# A nanobody against Bacteroidota alkyl hydroperoxide reductase

Target sequence: MVVFYRGLHCPVCKKHLQQLHELIPAFEERGVNVVAVSMDTEKRARLSRKDWELPNLILGYELSKESAVEWGLYLSEAVKDGEPAVFSEPGLFLIDNKNEVYYSNINSNPWGRPYLPTFVKAVDYIVKSGYPARGEMI

Starting nanobody, numbered sequentially: QVQLQESGGGLVQAGGSLRLSCVASGRTSSNTPMVWFRQAPGKERKFVAAILGGETNYAESVKGRFTISRDNAKNTVHLQMNSLKPEDTAVYYCHSLDLSSPRAYWGKGTQVTVSS

Predicted complex (target, then binder):
Amino acid sequence: MVVFYRGLHCPVCKKHLQQLHELIPAFEERGVNVVAVSMDTEKRARLSRKDWELPNLILGYELSKESAVEWGLYLSEAVKDGEPAVFSEPGLFLIDNKNEVYYSNINSNPWGRPYLPTFVKAVDYIVKSGYPARGEMI
Amino acid sequence: QVQLQESGGGLVQAGGSLRLSCVASGRTSSNTPMVWFRQAPGKERKFVAAILGGETNYAESVKGRFTISRDNAKNTVHLQMNSLKPEDTAVYYCHSLDLSSPRAYWGKGTQVTVSS
Repeated sequence: MVVFYRGLHCPVCKKHLQQLHELIPAFEERGVNVVAVSMDTEKRARLSRKDWELPNLILGYELSKESAVEWGLYLSEAVKDGEPAVFSEPGLFLIDNKNEVYYSNINSNPWGRPYLPTFVKAVDYIVKSGYPARGEMI
Repeated sequence: QVQLQESGGGLVQAGGSLRLSCVASGRTSSNTPMVWFRQAPGKERKFVAAILGGETNYAESVKGRFTISRDNAKNTVHLQMNSLKPEDTAVYYCHSLDLSSPRAYWGKGTQVTVSS
């Protein structure tokens, strides 16, 4: 599972990643590897890991603008002091063992992201029932 | 495309040590997470250790015994396993995520057997 977040400047992202961190054992028990990723510099990602108390969460950094577009993420410009010049808006992806996207959630803003405790239970259903990827009509 | 190849597995007595290596071929960088997993017979794959830049994470069962390290010049990740226990017997897999596209890469695995 790949979780894209906005960066160190985002307090709503802090709360979301803290909840994700608490649920890492539950995801791993279900065979789901968890990584969080932002466009932040290495230094800012390390500060997020330290200051947000995320020692067991892998924080990817320096996601390129090109890669963010390839994932289908929204991009934003800074609108206030303390924001990076450009950053990605949130996304959550489940990638199966065939390197195909099973689930995607893409947000234009930090609110209304998947509620992770309920999402862990959805993973139980997916694994138990063999429920196919949806959104297949293009 | 990234290809991963594990090596350094084998048979060892309890209390012994092994050093696993994972060589990545293709496009990699220091901001690409590299992860070791292991799979005991009849069980699911479990997280062992991860490295990203200078940051490392360990499963609680291996803390203080295992050390992950990275040689970016050689595109190689190492897992130093000390004070090995029979419970550490598993196939050890190297894993990487390609952030340029929604792709994950797995090595073929290397067998570690710890005899009591």

All structures and rankings here are computed, so every statement about binding is a prediction rather than a measurement.

## CDR2 and CDR3 contacts

The first design combines E55Q in CDR2 with S101T in CDR3 and ranks far higher than the start. E55 forms salt bridges with target R46 and R49, whereas neutral Q55 hydrogen-bonds to R49 and the L59 backbone and lies against I58 and L59. T101 meets target E70, while S101 only grazes W71. Either replacement could explain the gain, and both enter the running best.

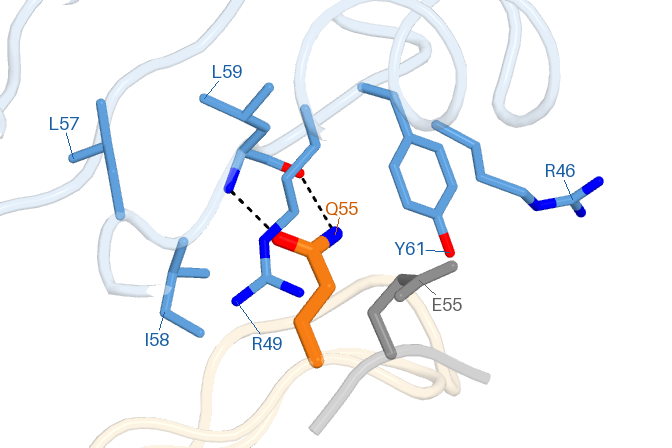
E55Q near target R46, R49, I58 and L59, with the old side chain gray, the new one orange and target residues blue. The close-ups each come from a single predicted structure, whose polar contacts are dashed; some don't hold up in repeat predictions, and the text doesn't count them.

With Q55N and the CDR3 replacement R103E, the design ranks far lower than the running best. The shorter N55 keeps the hydrogen bonds but stops packing against target I58 and L59. E103 reverses a charge and largely loses touch with target N99. Either change may be costly.

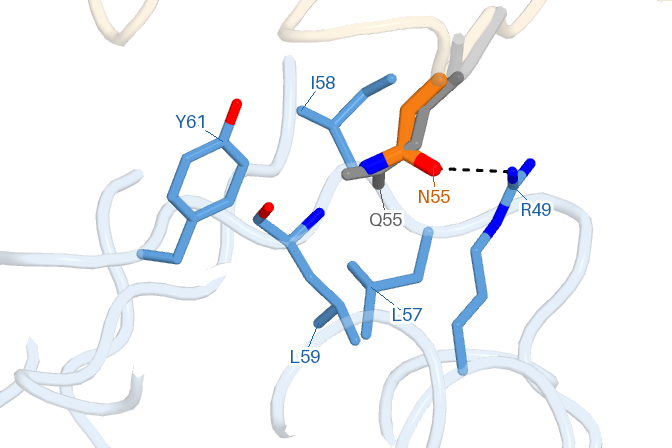
Q55N beside target R49, I58 and L59.

## CDR1 and the neighboring loops

N31F in CDR1, paired with T101S, ranks lower. F31 extends the contact with target Y61 to E62, while serine, lacking threonine's methyl group, only brushes target E70 and W71. Their effects cannot be separated.

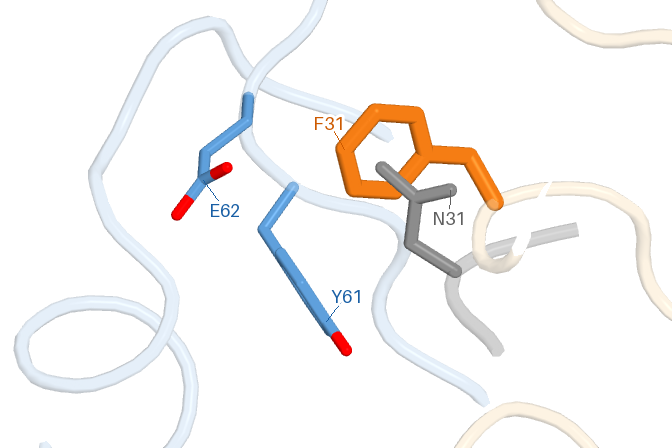
N31F with target Y61 and E62.

V35N in CDR1 and L99V in CDR3 leave the ranking about level. Binder position 35 hardly reaches target N33 with either side chain. V99, still hydrophobic, preserves leucine's contact with target V37 and its backbone hydrogen bond to W71. Neither replacement is kept.

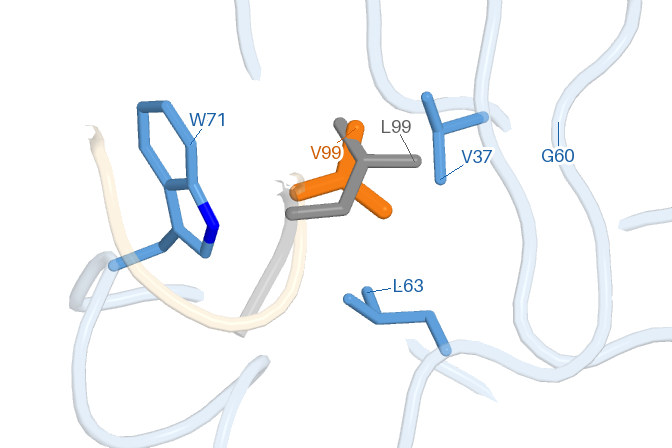
L99V near target V37 and W71.

N31L alone ranks higher and joins the running best. Asparagine rests against target Y61, whereas leucine settles against G60 and L63. Binder L99 also gains contact with target strand residues V2 and V35. A better hydrophobic fit plausibly outweighs the contacts that binder F37 and T101 lose.

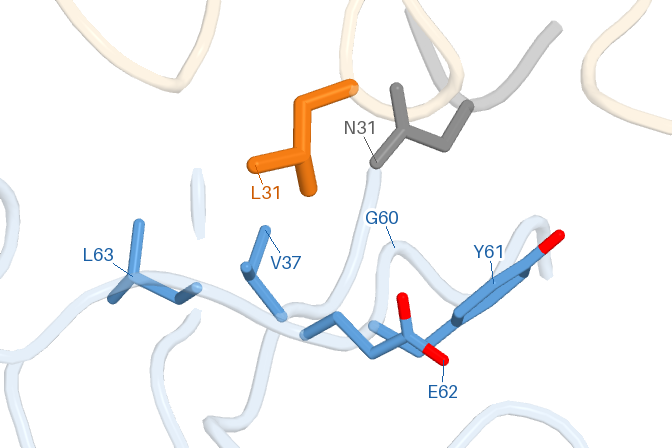
N31L among target G60, Y61 and L63.

The design carrying L52V in CDR2 and S100Q in CDR3 ranks far lower. In the running best, L52 leans on target I58 and the S100 backbone hydrogen-bonds to S67. The variant cannot be placed reliably on the target, so contacts offer no explanation.

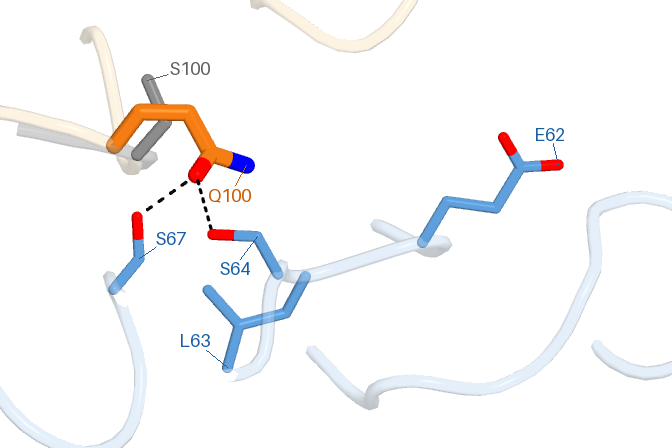
S100Q near target L63 and S67.

L31G together with T56H in CDR2 ranks lower. Glycine makes a backbone hydrogen bond with target Y61 but has no side chain to cover G60 and L63, and binder L99 loses target V2 and V35. Position 56 stays peripheral, making lost hydrophobic packing the likelier cause.

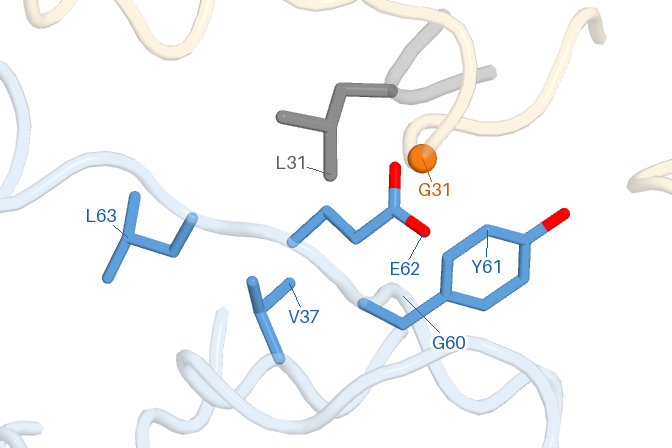
L31G beside target G60, Y61 and L63.

Two CDR3 replacements, L97F and L99Q, rank far lower. F97 adds target V2 and W71 to its I95 contact. Q99 gains a hydrogen bond to the target Y61 backbone but abandons V2, V35 and V37, and binder L31 loses G60 and L63. A polar amide probably suits these valines poorly, though the larger ring may contribute.

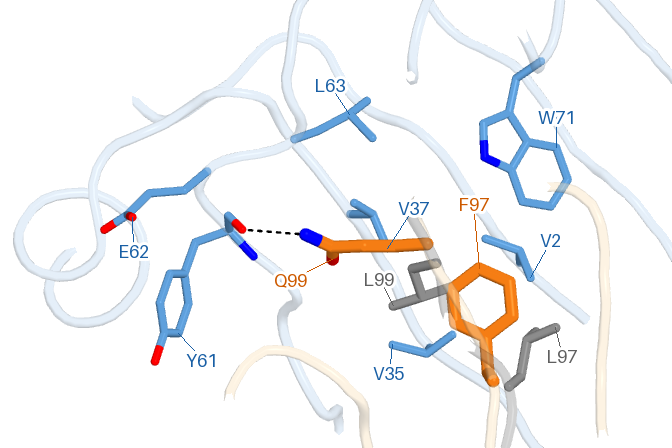
L97F and L99Q near target V2, V35, V37 and W71.

Combining N57L in CDR2 with P102K in CDR3 also ranks far lower. Leucine cannot reproduce N57's side-chain hydrogen bond to target E28, and lysine removes the rigid proline resting on target W71. No dependable binding arrangement emerges, leaving the cause open.

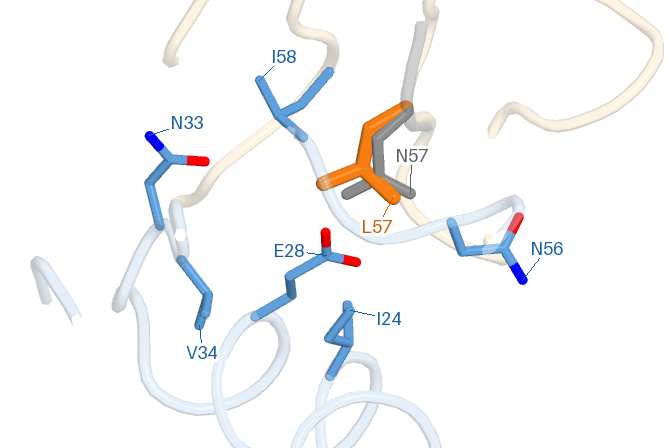
N57L, laid onto the earlier design's pose, near target E28, N56 and I58.

P33Y in CDR1 ranks higher and is carried forward. Proline has no consistent partner here, while tyrosine hydrogen-bonds to target N33 and lies against N33, V35 and I58. A ring with a polar tip seems well suited to this mixed surface. Binder H95 and W106 gain hydrogen bonds to target N99, although Q55 and N57 lose theirs to R49 and E28.

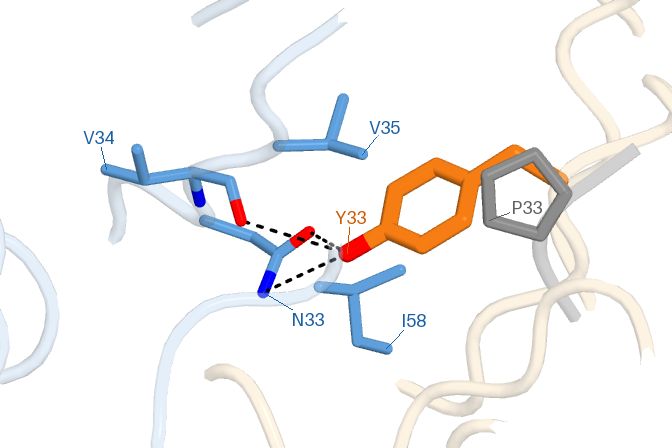
P33Y with target N33, V35 and I58.

## CDR3 along the target's helix and loops

With T101G and A104N, the design ranks lower. Position 101 makes only glancing contact before and after. N104 keeps alanine's contacts with target N99 and adds a hydrogen bond, but binder H95 and W106 lose their bonds to that residue. The exchange may be unfavorable, or glycine may loosen the loop.

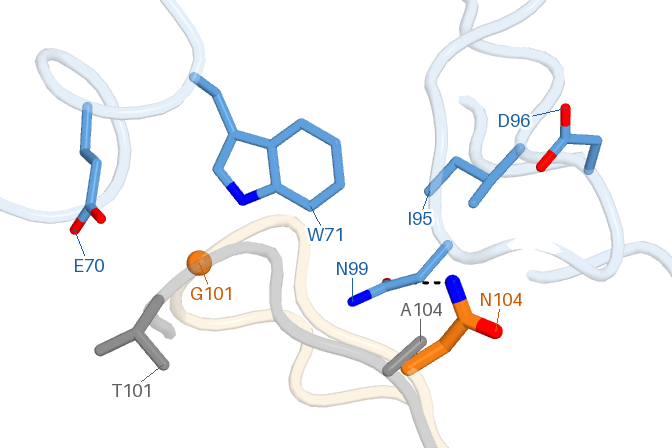
A104N and T101G near target E70, W71 and N99.

On its own, S100Y ranks far lower. Tyrosine retains the backbone hydrogen bond to target S67, adds one to the Y61 backbone and contacts L63. Meanwhile, binder L31 loses target L63, L97 loses I95, and H95 loses N99. The bulky ring appears to gain its contacts at the expense of other binder residues.

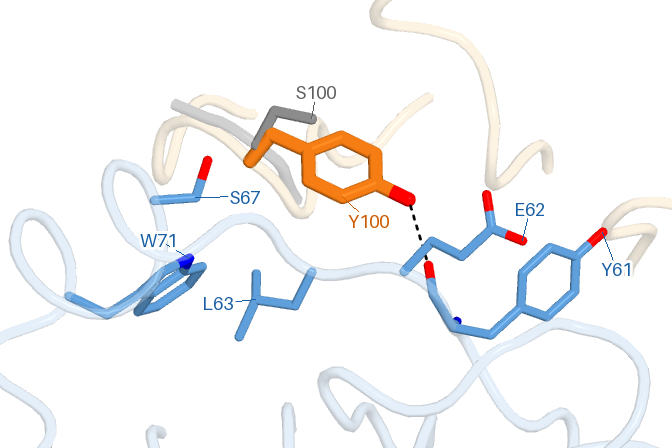
S100Y among target Y61, L63 and S67.

H95S, at the base of CDR3, ranks lower. Histidine hydrogen-bonds to target N99, whereas serine seems too short to hold any partner. Framework residue W106 also loses its hydrogen bonds to target N99 and the N97 backbone, suggesting that H95 supports this polar cluster.

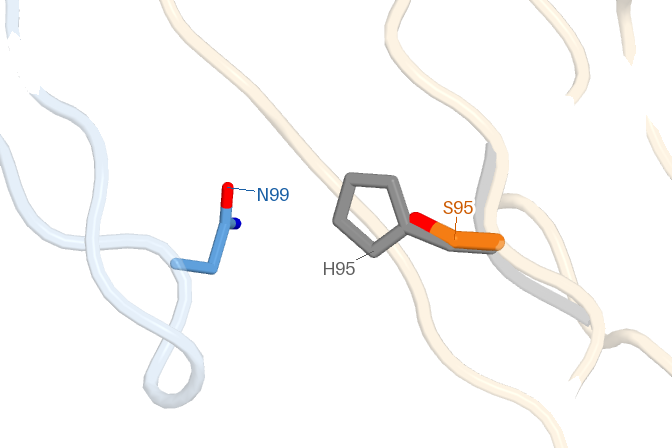
H95S beside target N99.

## CDR2 and the surrounding contacts

G53Q in CDR2 plus P102R in CDR3 ranks higher, and the pair enters the running best. Where glycine has no lasting contact, Q53 lies against target Y61 and hydrogen-bonds to its backbone. R102 preserves proline's contacts with target E70 and W71 and adds a hydrogen bond to the E70 backbone. Binder L52 also reaches target G60. Both long polar side chains may help, but neither is tested alone.

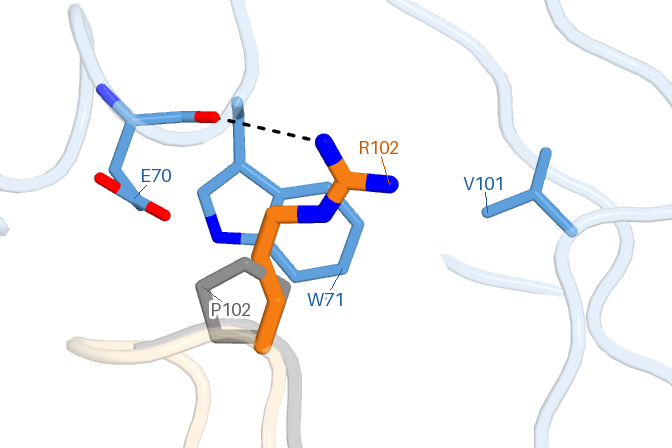
P102R with target E70 and W71.

Q55Y makes little difference to the ranking, so glutamine stays. Tyrosine still lies against target R49 and I58 but gives up L59, including the hydrogen bond to its backbone. The ring's broad surface may compensate.

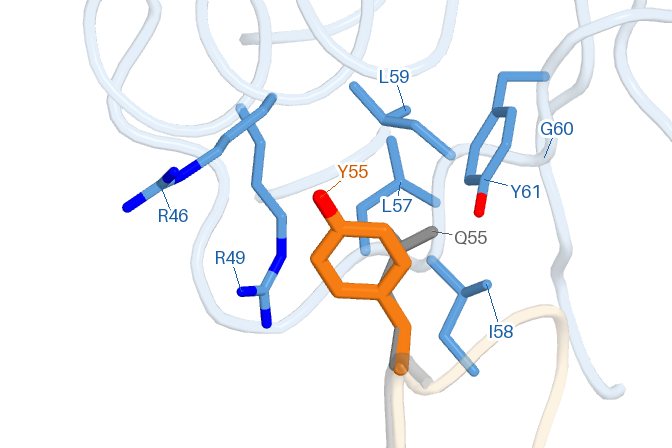
Q55Y near target R49, I58 and L59.

L31I in CDR1 ranks about even with the running best and is not kept. Both side chains touch target L63, suggesting that a hydrophobic group of this size serves with either branching pattern.

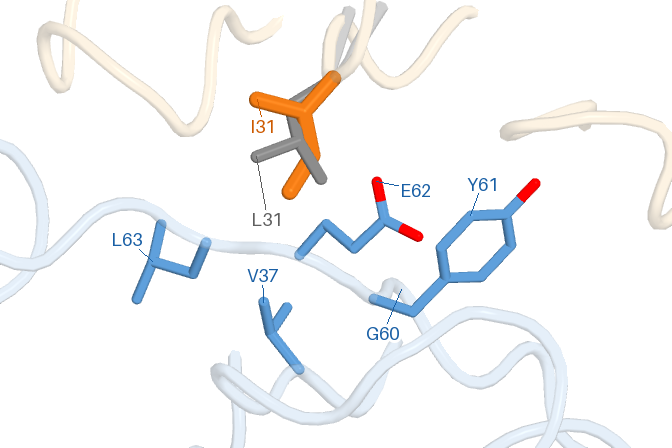
L31I beside target L63.

The design with Y33I and L52I ranks lower. I33 still touches target V35 but loses tyrosine's packing and hydrogen bond with N33. I52 holds target I58 but not G60, and binder N57 loses its bond to the target N56 backbone. The missing hydroxyl and the altered branching at position 52 could each matter.

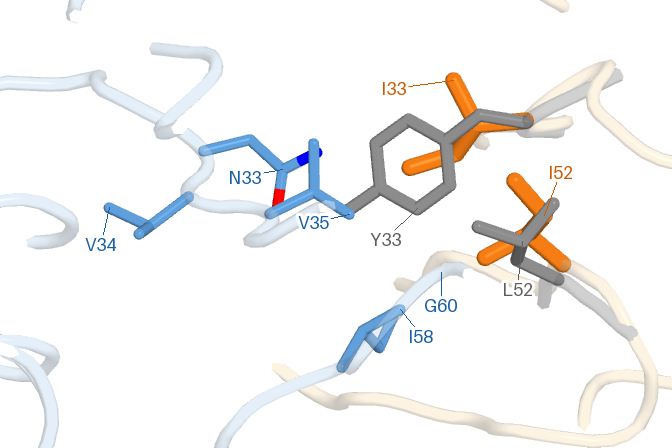
Y33I and L52I near target N33, V35, I58 and G60.

## The assembled interface

The best design overall carries N31L, P33Y, G53Q, E55Q, S101T and P102R. It ranks far higher than the start, and its interface is predicted with confidence.

Final sequence: QVQLQESGGGLVQAGGSLRLSCVASGRTSSLTYMVWFRQAPGKERKFVAAILQGQTNYAESVKGRFTISRDNAKNTVHLQMNSLKPEDTAVYYCHSLDLSTRRAYWGKGTQVTVSS

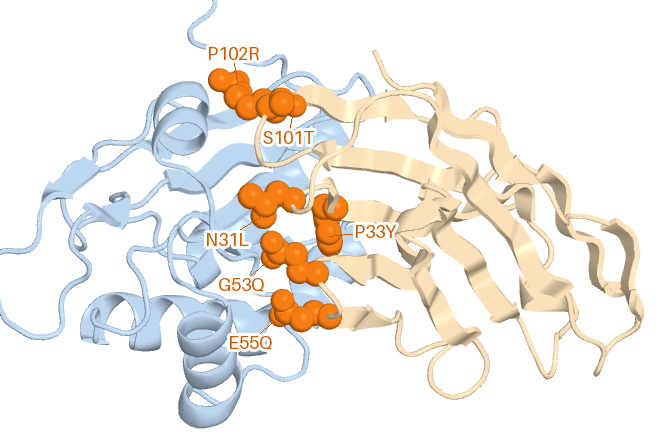
The final complex, with the target pale blue, the binder pale orange and side chains that differ from the start as orange spheres.

The predictions favor aliphatic side chains against the target's hydrophobic surface. These are leucine or isoleucine at binder position 31 for target L63, leucine or valine at 99 for target V37, and the original leucines at 52 and 97 for target I58 and I95. Tyrosine at 33 serves both polar target N33 and nonpolar V35, with framework F37 and F47 also touching N33.

Around these contacts, the predictions favor hydrogen-bonding side chains with enough reach. Binder H95 meets target N99, while Q53, Q55, N57 and R102 bond to the target backbone at Y61, L59, N56 and E70, respectively. Support for those backbone partners comes from paired replacements, and tyrosine does about as well at 55.

The clearest changes to avoid are a bulky ring at binder position 100 and shortening H95 to serine. Glycine at 31, asparagine at 55, glutamine at 99 and glutamate at 103 are also suspect, though each appears only alongside another replacement. An added hydrogen bond is no guarantee of better predicted binding when existing contacts are lost with it.